Q: What chemical problem does this site pose for an antibody?

A: The target, an HTH gntR-type domain-containing protein from Actinomycetes, presents a largely helical surface where acidic side chains, arginines and small hydrophobic groups lie close together. A binder has to accommodate both signs of charge while covering the nonpolar surface between them.

Q: Here is the target sequence: MSWPSRADRIKHDAAVLVWRQVADDLTADIRSGELPPGSRLPSELDLAEIYGVARVTIRRAVAELRKDGLVVVVHGRGTFVRDR

And here is the starting antibody Fv: VH: EVQLVQSGAEVKKPGESLKISCKGSGYDFTDDYIGWVRQMPGKGLEWMGIIYPPDGNARYSPSFQGQVTISADKSITTAYLQWSSLKASDTAMYYCARETSDDIWALDYWGQGTLVTVSS VL: DIVMTQTPLSSPVTLGQPASISCRSSQSLQDDEGENFVSWLQQRPGQPPRLLIYKASTRFSGVPDRFSGSGAGTDFTLKISRVEAEDVGVYYCMQDLWPPTTFGGGTKVEIK

Structure prediction before any mutation:
Amino acid sequence: MSWPSRADRIKHDAAVLVWRQVADDLTADIRSGELPPGSRLPSELDLAEIYGVARVTIRRAVAELRKDGLVVVVHGRGTFVRDR
Amino acid sequence: EVQLVQSGAEVKKPGESLKISCKGSGYDFTDDYIGWVRQMPGKGLEWMGIIYPPDGNARYSPSFQGQVTISADKSITTAYLQWSSLKASDTAMYYCARETSDDIWALDYWGQGTLVTVSS
Amino acid sequence: DIVMTQTPLSSPVTLGQPASISCRSSQSLQDDEGENFVSWLQQRPGQPPRLLIYKASTRFSGVPDRFSGSGAGTDFTLKISRVEAEDVGVYYCMQDLWPPTTFGGGTKVEIK
Repeated sequence: MSWPSRADRIKHDAAVLVWRQVADDLTADIRSGELPPGSRLPSELDLAEIYGVARVTIRRAVAELRKDGLVVVVHGRGTFVRDR
Repeated sequence: EVQLVQSGAEVKKPGESLKISCKGSGYDFTDDYIGWVRQMPGKGLEWMGIIYPPDGNARYSPSFQGQVTISADKSITTAYLQWSSLKASDTAMYYCARETSDDIWALDYWGQGTLVTVSS
Repeated sequence: DIVMTQTPLSSPVTLGQPASISCRSSQSLQDDEGENFVSWLQQRPGQPPRLLIYKASTRFSGVPDRFSGSGAGTDFTLKISRVEAEDVGVYYCMQDLWPPTTFGGGTKVEIK
């Protein structure tokens, strides 16, 4: 899957840490239904390119989504928006 | 154990097509990326590109964009590197390597290499 | 693209003596938690590369403890405490934090 660039959504000099900005952006997509339940999140490498950030930043953002119960890792299949 | 087994050496002429393979075993093929690395004779390592088998999306180094095609068939746990028209300058050793989603951030397991020789 | 610059290009070493290889990145490979994301590969003559060190200082499975990595930010070092005959080969640093993946130019370790 190929999303358009979201690099311009990231404010590198803001008080909010970059990984939190990414997490909030993805949360908004999930909450709005733009990322519907059961859909697969783009891969870590894809998201790093989409947002123009380091891969570890994406990993932290996705870990936050997991902690919030918004996504689930399906071993061998990827990360999915949780069904609810 | 994790293994990446590549197809055998190739001797080709300029203009011919070629598809070489990299078969993964000992892990869930759909968990991890497969990258391709070129090593020209006597030279260093050059990253060519990478694929995420679950979605089949490949990404390429700018130097290789449009020069090769990277693909995967997850039903047989195999990744491929493919040329539509080989050049003599494609003579090199080609490696596949796994990049795990684990907390390693490196190409952790490598195939044995496929030597491609292109001569007129 | 992140440029990885290795020195020296060649390191002839007397058997049993230490070797030290430097890698400098064009951008910081350190994250906001202080972790450093450089890896070291070994390629023995006629063999594929193999992973030695990842995250700057962690040895990969099966790698002898004579190999150690250190460094932070943009400046990283691989050390071999006592070079053995099987350590002859070319060593590469690499980073996979910022796409695309990039390698250093390599350092040849040889017995003099």

How should I read the comparisons?

A: Structures and outcomes alike are predictions, with no experiment behind them. Each round compares a mutation with the parent, the best design so far. H: and L: mark the binder's heavy and light chains, target residues have no prefix, and numbering is sequential along each chain.

Q: How does H:A58T rank against the parent?

A: The two look equivalent in predicted binding. Neither alanine nor threonine at this CDR-H2 position makes steady contact with the target. Elsewhere, H:Asp55 trades an unfavorable approach to Asp46 for a salt bridge with Arg40, while H:Tyr33 loses its hydrogen bond to the Leu45 backbone. These and other shifts bring no net benefit, so alanine stays.

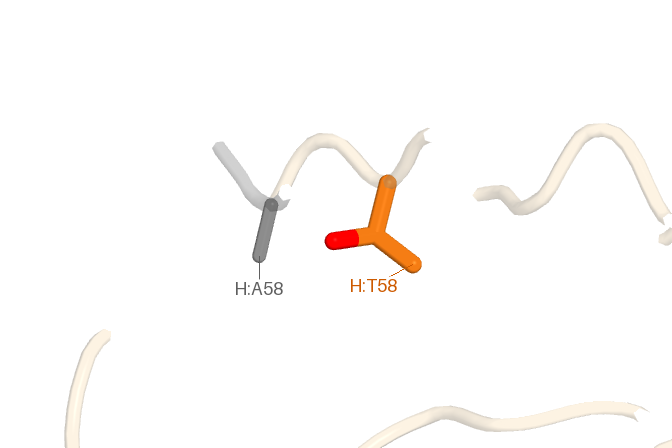
H:A58T is shown with the old side chain gray and the new one orange; target residues, blue in the close-ups, are too distant to appear here. Here and below, any dashes link polar atoms that lie close in one sampled model; the discussion ignores those that don't recur across predictions.

Q: Would H:R59N strengthen the grip on the target?

A: No, it is predicted to weaken it. H:Arg59, in CDR-H2, forms salt bridges with Asp46 and Glu49 and lies against Leu45. Asparagine is shorter and neutral, so it probably cannot serve this acidic patch, although the variant has no reliable pose to inspect.

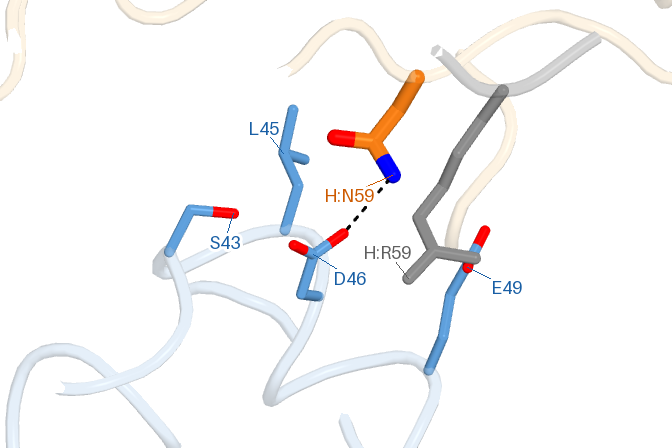
H:R59N is shown with target Ser43, Leu45, Asp46 and Glu49.

Q: What would you anticipate from H:T30Y?

A: Essentially no change in modelled binding. Threonine at this CDR-H1 position rests against Gly76, and tyrosine does the same. The larger ring finds no additional partner, and the parent is kept.

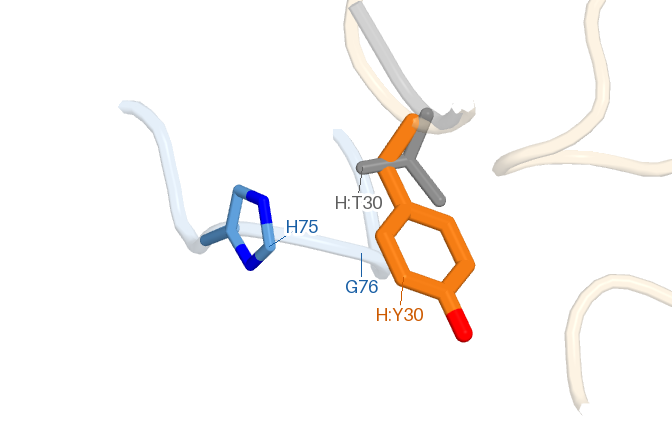
H:T30Y is shown near target His75 and Gly76, with the old binder laid onto the new pose.

Q: Which binds more strongly, L:D96K or the parent?

A: The parent, according to the prediction. L:Asp96 in CDR-L3 holds Arg55 through a salt bridge and a backbone hydrogen bond. The variant cannot be placed with confidence, but lysine would bring a positive charge up to that arginine, making repulsion a likely cause.

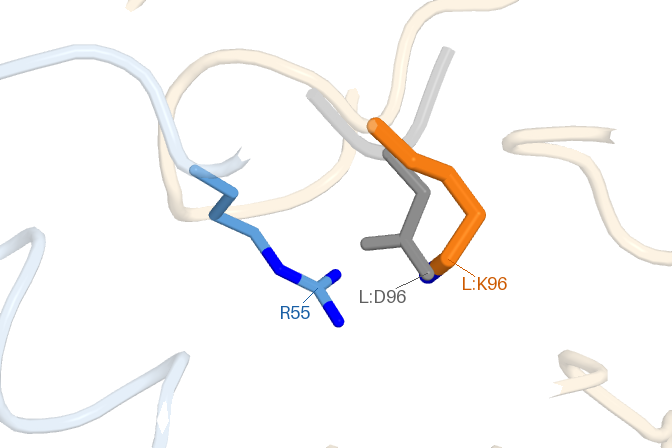
L:D96K is shown with target Arg55.

Q: Would L:F37R tighten binding?

A: No, the computed grip weakens. The ring of L:Phe37 in CDR-L1 covers Val56, a natural nonpolar pairing. Arginine presumably suits valine poorly and adds positive charge to an arginine-rich region, though how this variant sits is uncertain.

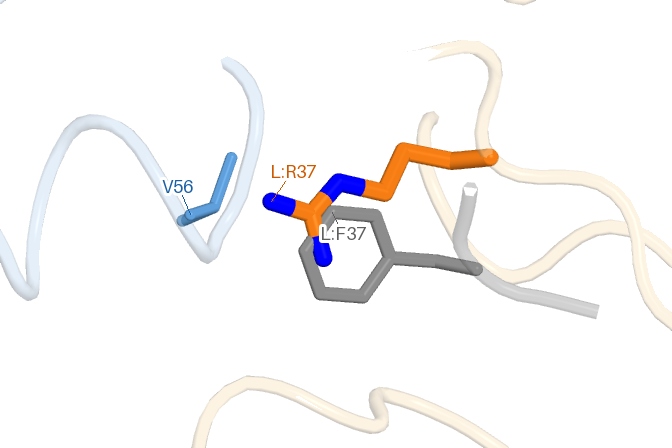
L:F37R is shown with target Val56.

Q: What outcome would you expect from L:T101L?

A: A predicted improvement, and this variant becomes the parent. Neither side chain at this CDR-L3 position touches the target consistently. The new contacts are heavy-chain hydrogen bonds: H:Thr30 to His75, H:Tyr33 to Glu44 and H:Asn57 to Ser43. Meanwhile H:Tyr33 releases the Leu45 backbone, H:Tyr52 leaves Ser43, and H:Asp55 no longer sits near the like charge of Asp46. Leucine may act indirectly on how the loops settle, but the contacts do not show how.

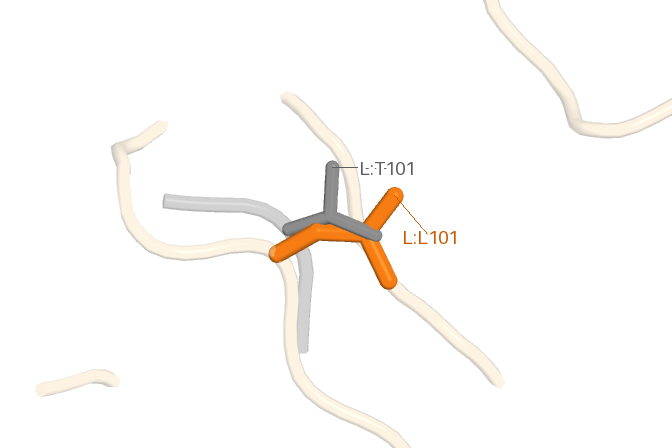
L:T101L is shown with the old binder laid onto the new pose and no target residue close enough to draw.

Q: How does H:Y33V compare with this parent?

A: The parent is predicted to bind far more strongly. H:Tyr33 in CDR-H1 does both polar and nonpolar work, hydrogen bonding to Glu44 while lying against Leu45 and Arg55. Valine lacks the hydroxyl and the reach, which probably explains the loss; no dependable pose emerges for it.

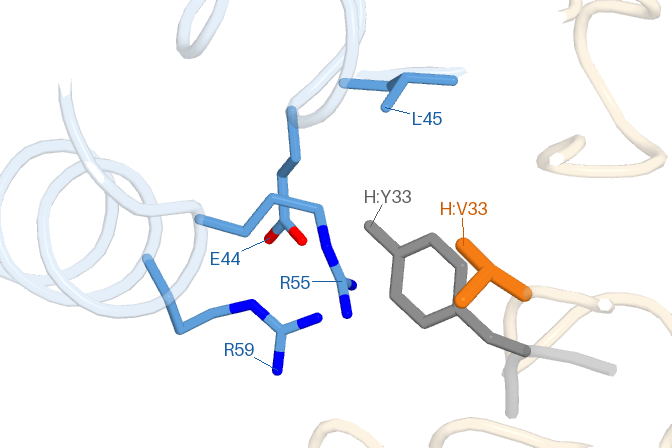
H:Y33V is shown with target Glu44, Leu45, Arg55 and Arg59.

Q: Would L:D32W give a firmer hold?

A: No, the hold is expected to weaken. L:Asp32 in CDR-L1 nestles against Leu17 and Val18 and hydrogen bonds to the Val18 backbone. Those hydrophobic neighbors might seem to invite tryptophan, but a small hydrogen-bond acceptor may fit beside the backbone better than a bulky ring. The variant's placement remains unresolved.

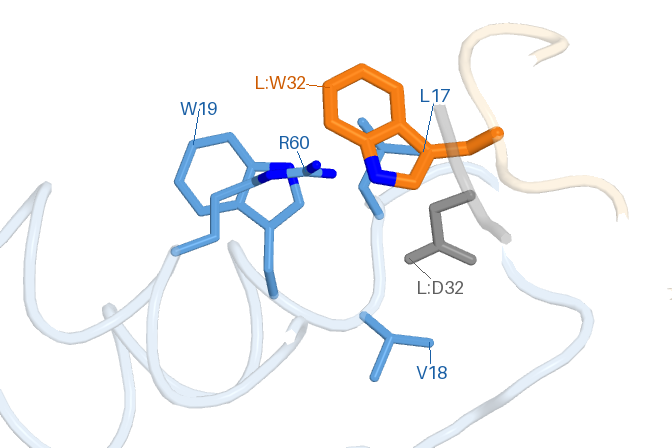
L:D32W is shown with target Leu17, Val18, Trp19 and Arg60, with the variant laid onto the parent's pose.

Q: If I tried H:T30L, what should I anticipate?

A: A large improvement in predicted binding, so it joins L:T101L in the parent. Threonine's hydrogen bond to His75 gives way to leucine packing against that residue, and H:Lys74 loses a hydrogen bond to the Gly76 backbone. Exposed hydrogen bonds compete with water, so covering the histidine ring may be worth more. Bulk alone seems insufficient, since tyrosine made no difference in an earlier parent.

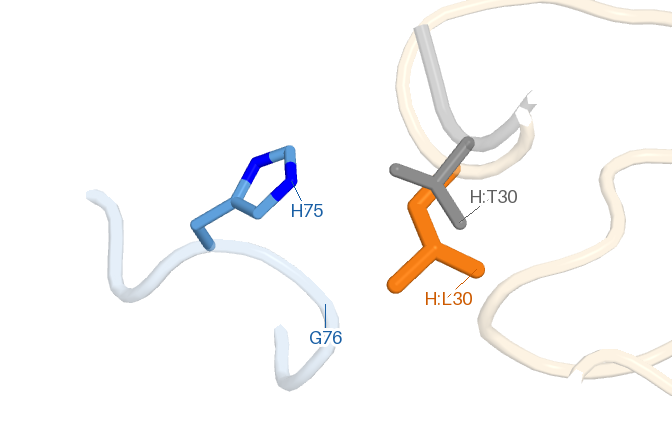
H:T30L is shown with target His75 and Gly76.

Q: Where does L:E35Y rank against the parent?

A: Below it in modelled binding. L:Glu35 in CDR-L1 only grazes Arg60, and tyrosine makes no lasting contact. However, L:Asp31 loses its salt bridge to Arg60, L:Glu33 stops packing against that arginine, and L:Trp98 leaves Ala54. The glutamate may help keep this acidic loop arranged around Arg60.

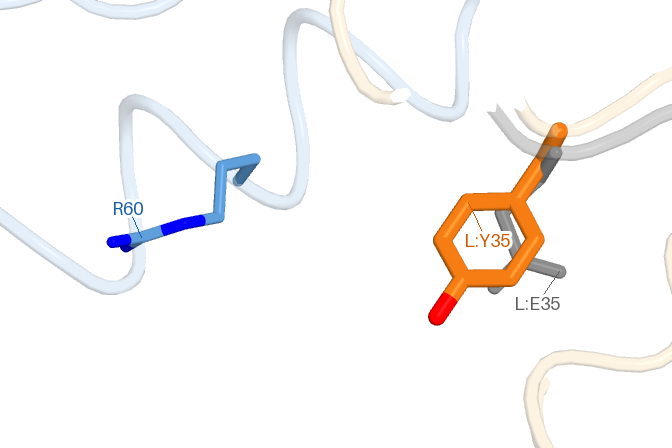
L:E35Y is shown with target Arg60.

Q: Would H:L30Q strengthen binding?

A: No, predicted binding weakens. Where leucine sits against His75, glutamine merely brushes His75 and Gly76, and the contact between L:Trp98 and Ala54 also goes. Glutamine is roughly leucine's size but polar, which supports the inference that this spot prefers an aliphatic side chain of suitable shape.

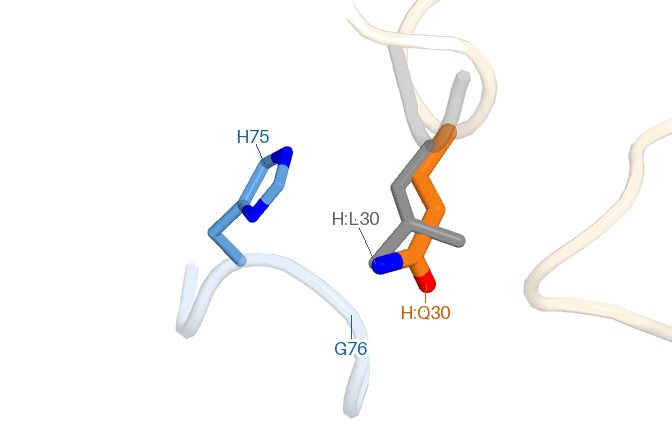
H:L30Q is shown with target His75 and Gly76.

Q: What would you expect of H:W105F?

A: A large decline in computed binding. H:Trp105 in CDR-H3 lies against the target's Arg55, Val56 and Arg59, and phenylalanine keeps the same partners. The variant even adds packing of H:Arg59 against Asp46 and L:Pro99 against Arg55, so the contacts do not explain the decline. Perhaps the smaller ring fills the space less completely.

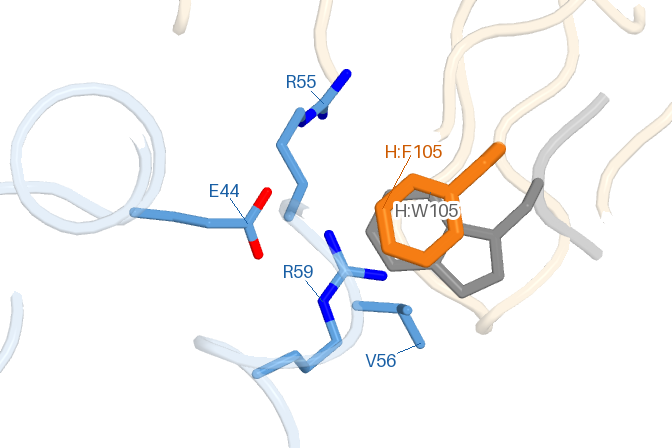
H:W105F is shown with target Glu44, Arg55, Val56 and Arg59.

Q: Between H:Y33E and the parent, which binds more strongly?

A: The parent, by a wide predicted margin. Glutamate removes the ring that meets Leu45 and Arg55, and replaces the hydrogen-bond donor to Glu44 with a like charge. Any attraction to Arg55 apparently fails to compensate, though there is no trustworthy pose to confirm this.

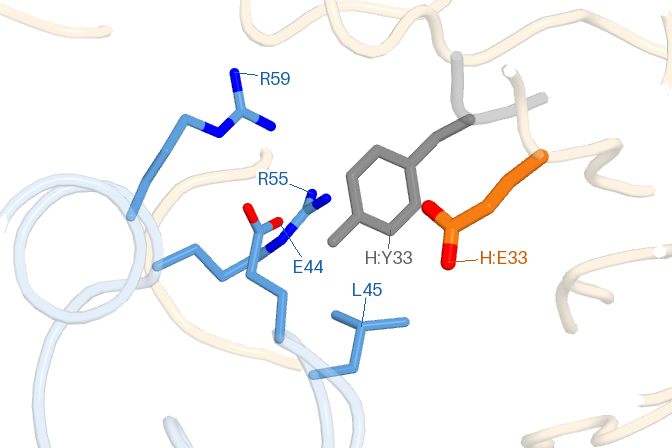
H:Y33E is shown with target Glu44, Leu45, Arg55 and Arg59.

Q: Would H:Y33W improve the grip?

A: No, the modelled grip is far weaker. Tryptophan touches Glu44 but loses tyrosine's hydrogen bond to it, along with the packing against Leu45 and Arg55. Together with valine and glutamate, this suggests that the position needs tyrosine's particular combination of ring size and hydroxyl.

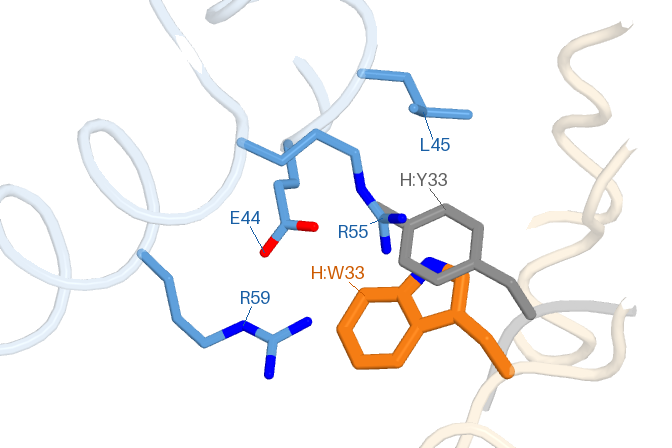
H:Y33W is shown with target Glu44, Leu45, Arg55 and Arg59.

Q: What outcome would you anticipate for L:P99L?

A: An improvement in predicted binding, and the mutation is kept. This CDR-L3 proline touches Leu45 and Arg55 in the starting design but has no steady contact in the current parent. Leucine reaches Arg55, and neighboring L:Trp98 gains contact with Gly52. The longer side chain may cover the arginine's hydrocarbon stem, and removing proline may also let the loop adjust.

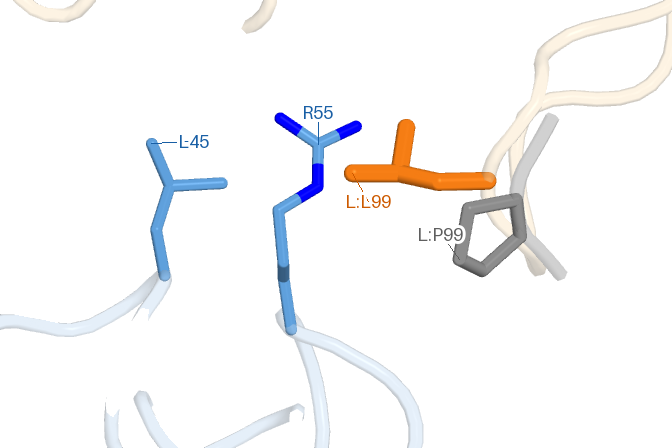
L:P99L is shown with target Leu45 and Arg55.

Q: Which design ranks best overall?

A: The one carrying H:T30L, L:P99L and L:T101L. It is predicted to bind far better than the start, with a confidently modelled interface.

Its sequence is: VH: EVQLVQSGAEVKKPGESLKISCKGSGYDFLDDYIGWVRQMPGKGLEWMGIIYPPDGNARYSPSFQGQVTISADKSITTAYLQWSSLKASDTAMYYCARETSDDIWALDYWGQGTLVTVSS VL: DIVMTQTPLSSPVTLGQPASISCRSSQSLQDDEGENFVSWLQQRPGQPPRLLIYKASTRFSGVPDRFSGSGAGTDFTLKISRVEAEDVGVYYCMQDLWLPLTFGGGTKVEIK

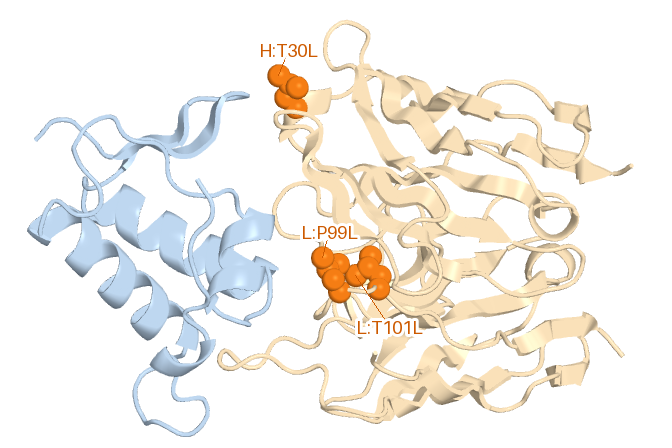
The whole final complex is shown with the target pale blue, the binder pale orange and the side chains that differ from the start as orange spheres.

Q: What does this target want from a binder?

A: The predictions favor an aromatic center surrounded by complementary charges. H:Tyr33 bonds to Glu44 and covers Leu45 and Arg55, H:Trp105 spans Arg55, Val56 and Arg59, and L:Phe37 meets Val56. Beside them, L:Leu97 and L:Trp98 cover the loop from Gly52 to Ala54. Positive H:Arg59 pairs with Asp46 and Glu49, acidic H:Glu99 and L:Asp96 hold Arg55, and L:Asp31 pairs with Arg60.

They also favor leucine at L:99 against Arg55, at L:101 away from direct contact, and at H:30. That last preference is only partly explained, because in the final model His75 hydrogen bonds to H:Asp28 and has no steady contact with H:Leu30.

They disfavor replacing H:Tyr33 or H:Trp105, even with the other aromatics tried, removing the charge at H:59, and putting positive charge at L:37 or L:96. Bulky rings in place of the acidic L:Asp32 or L:Glu35 also weaken predicted binding.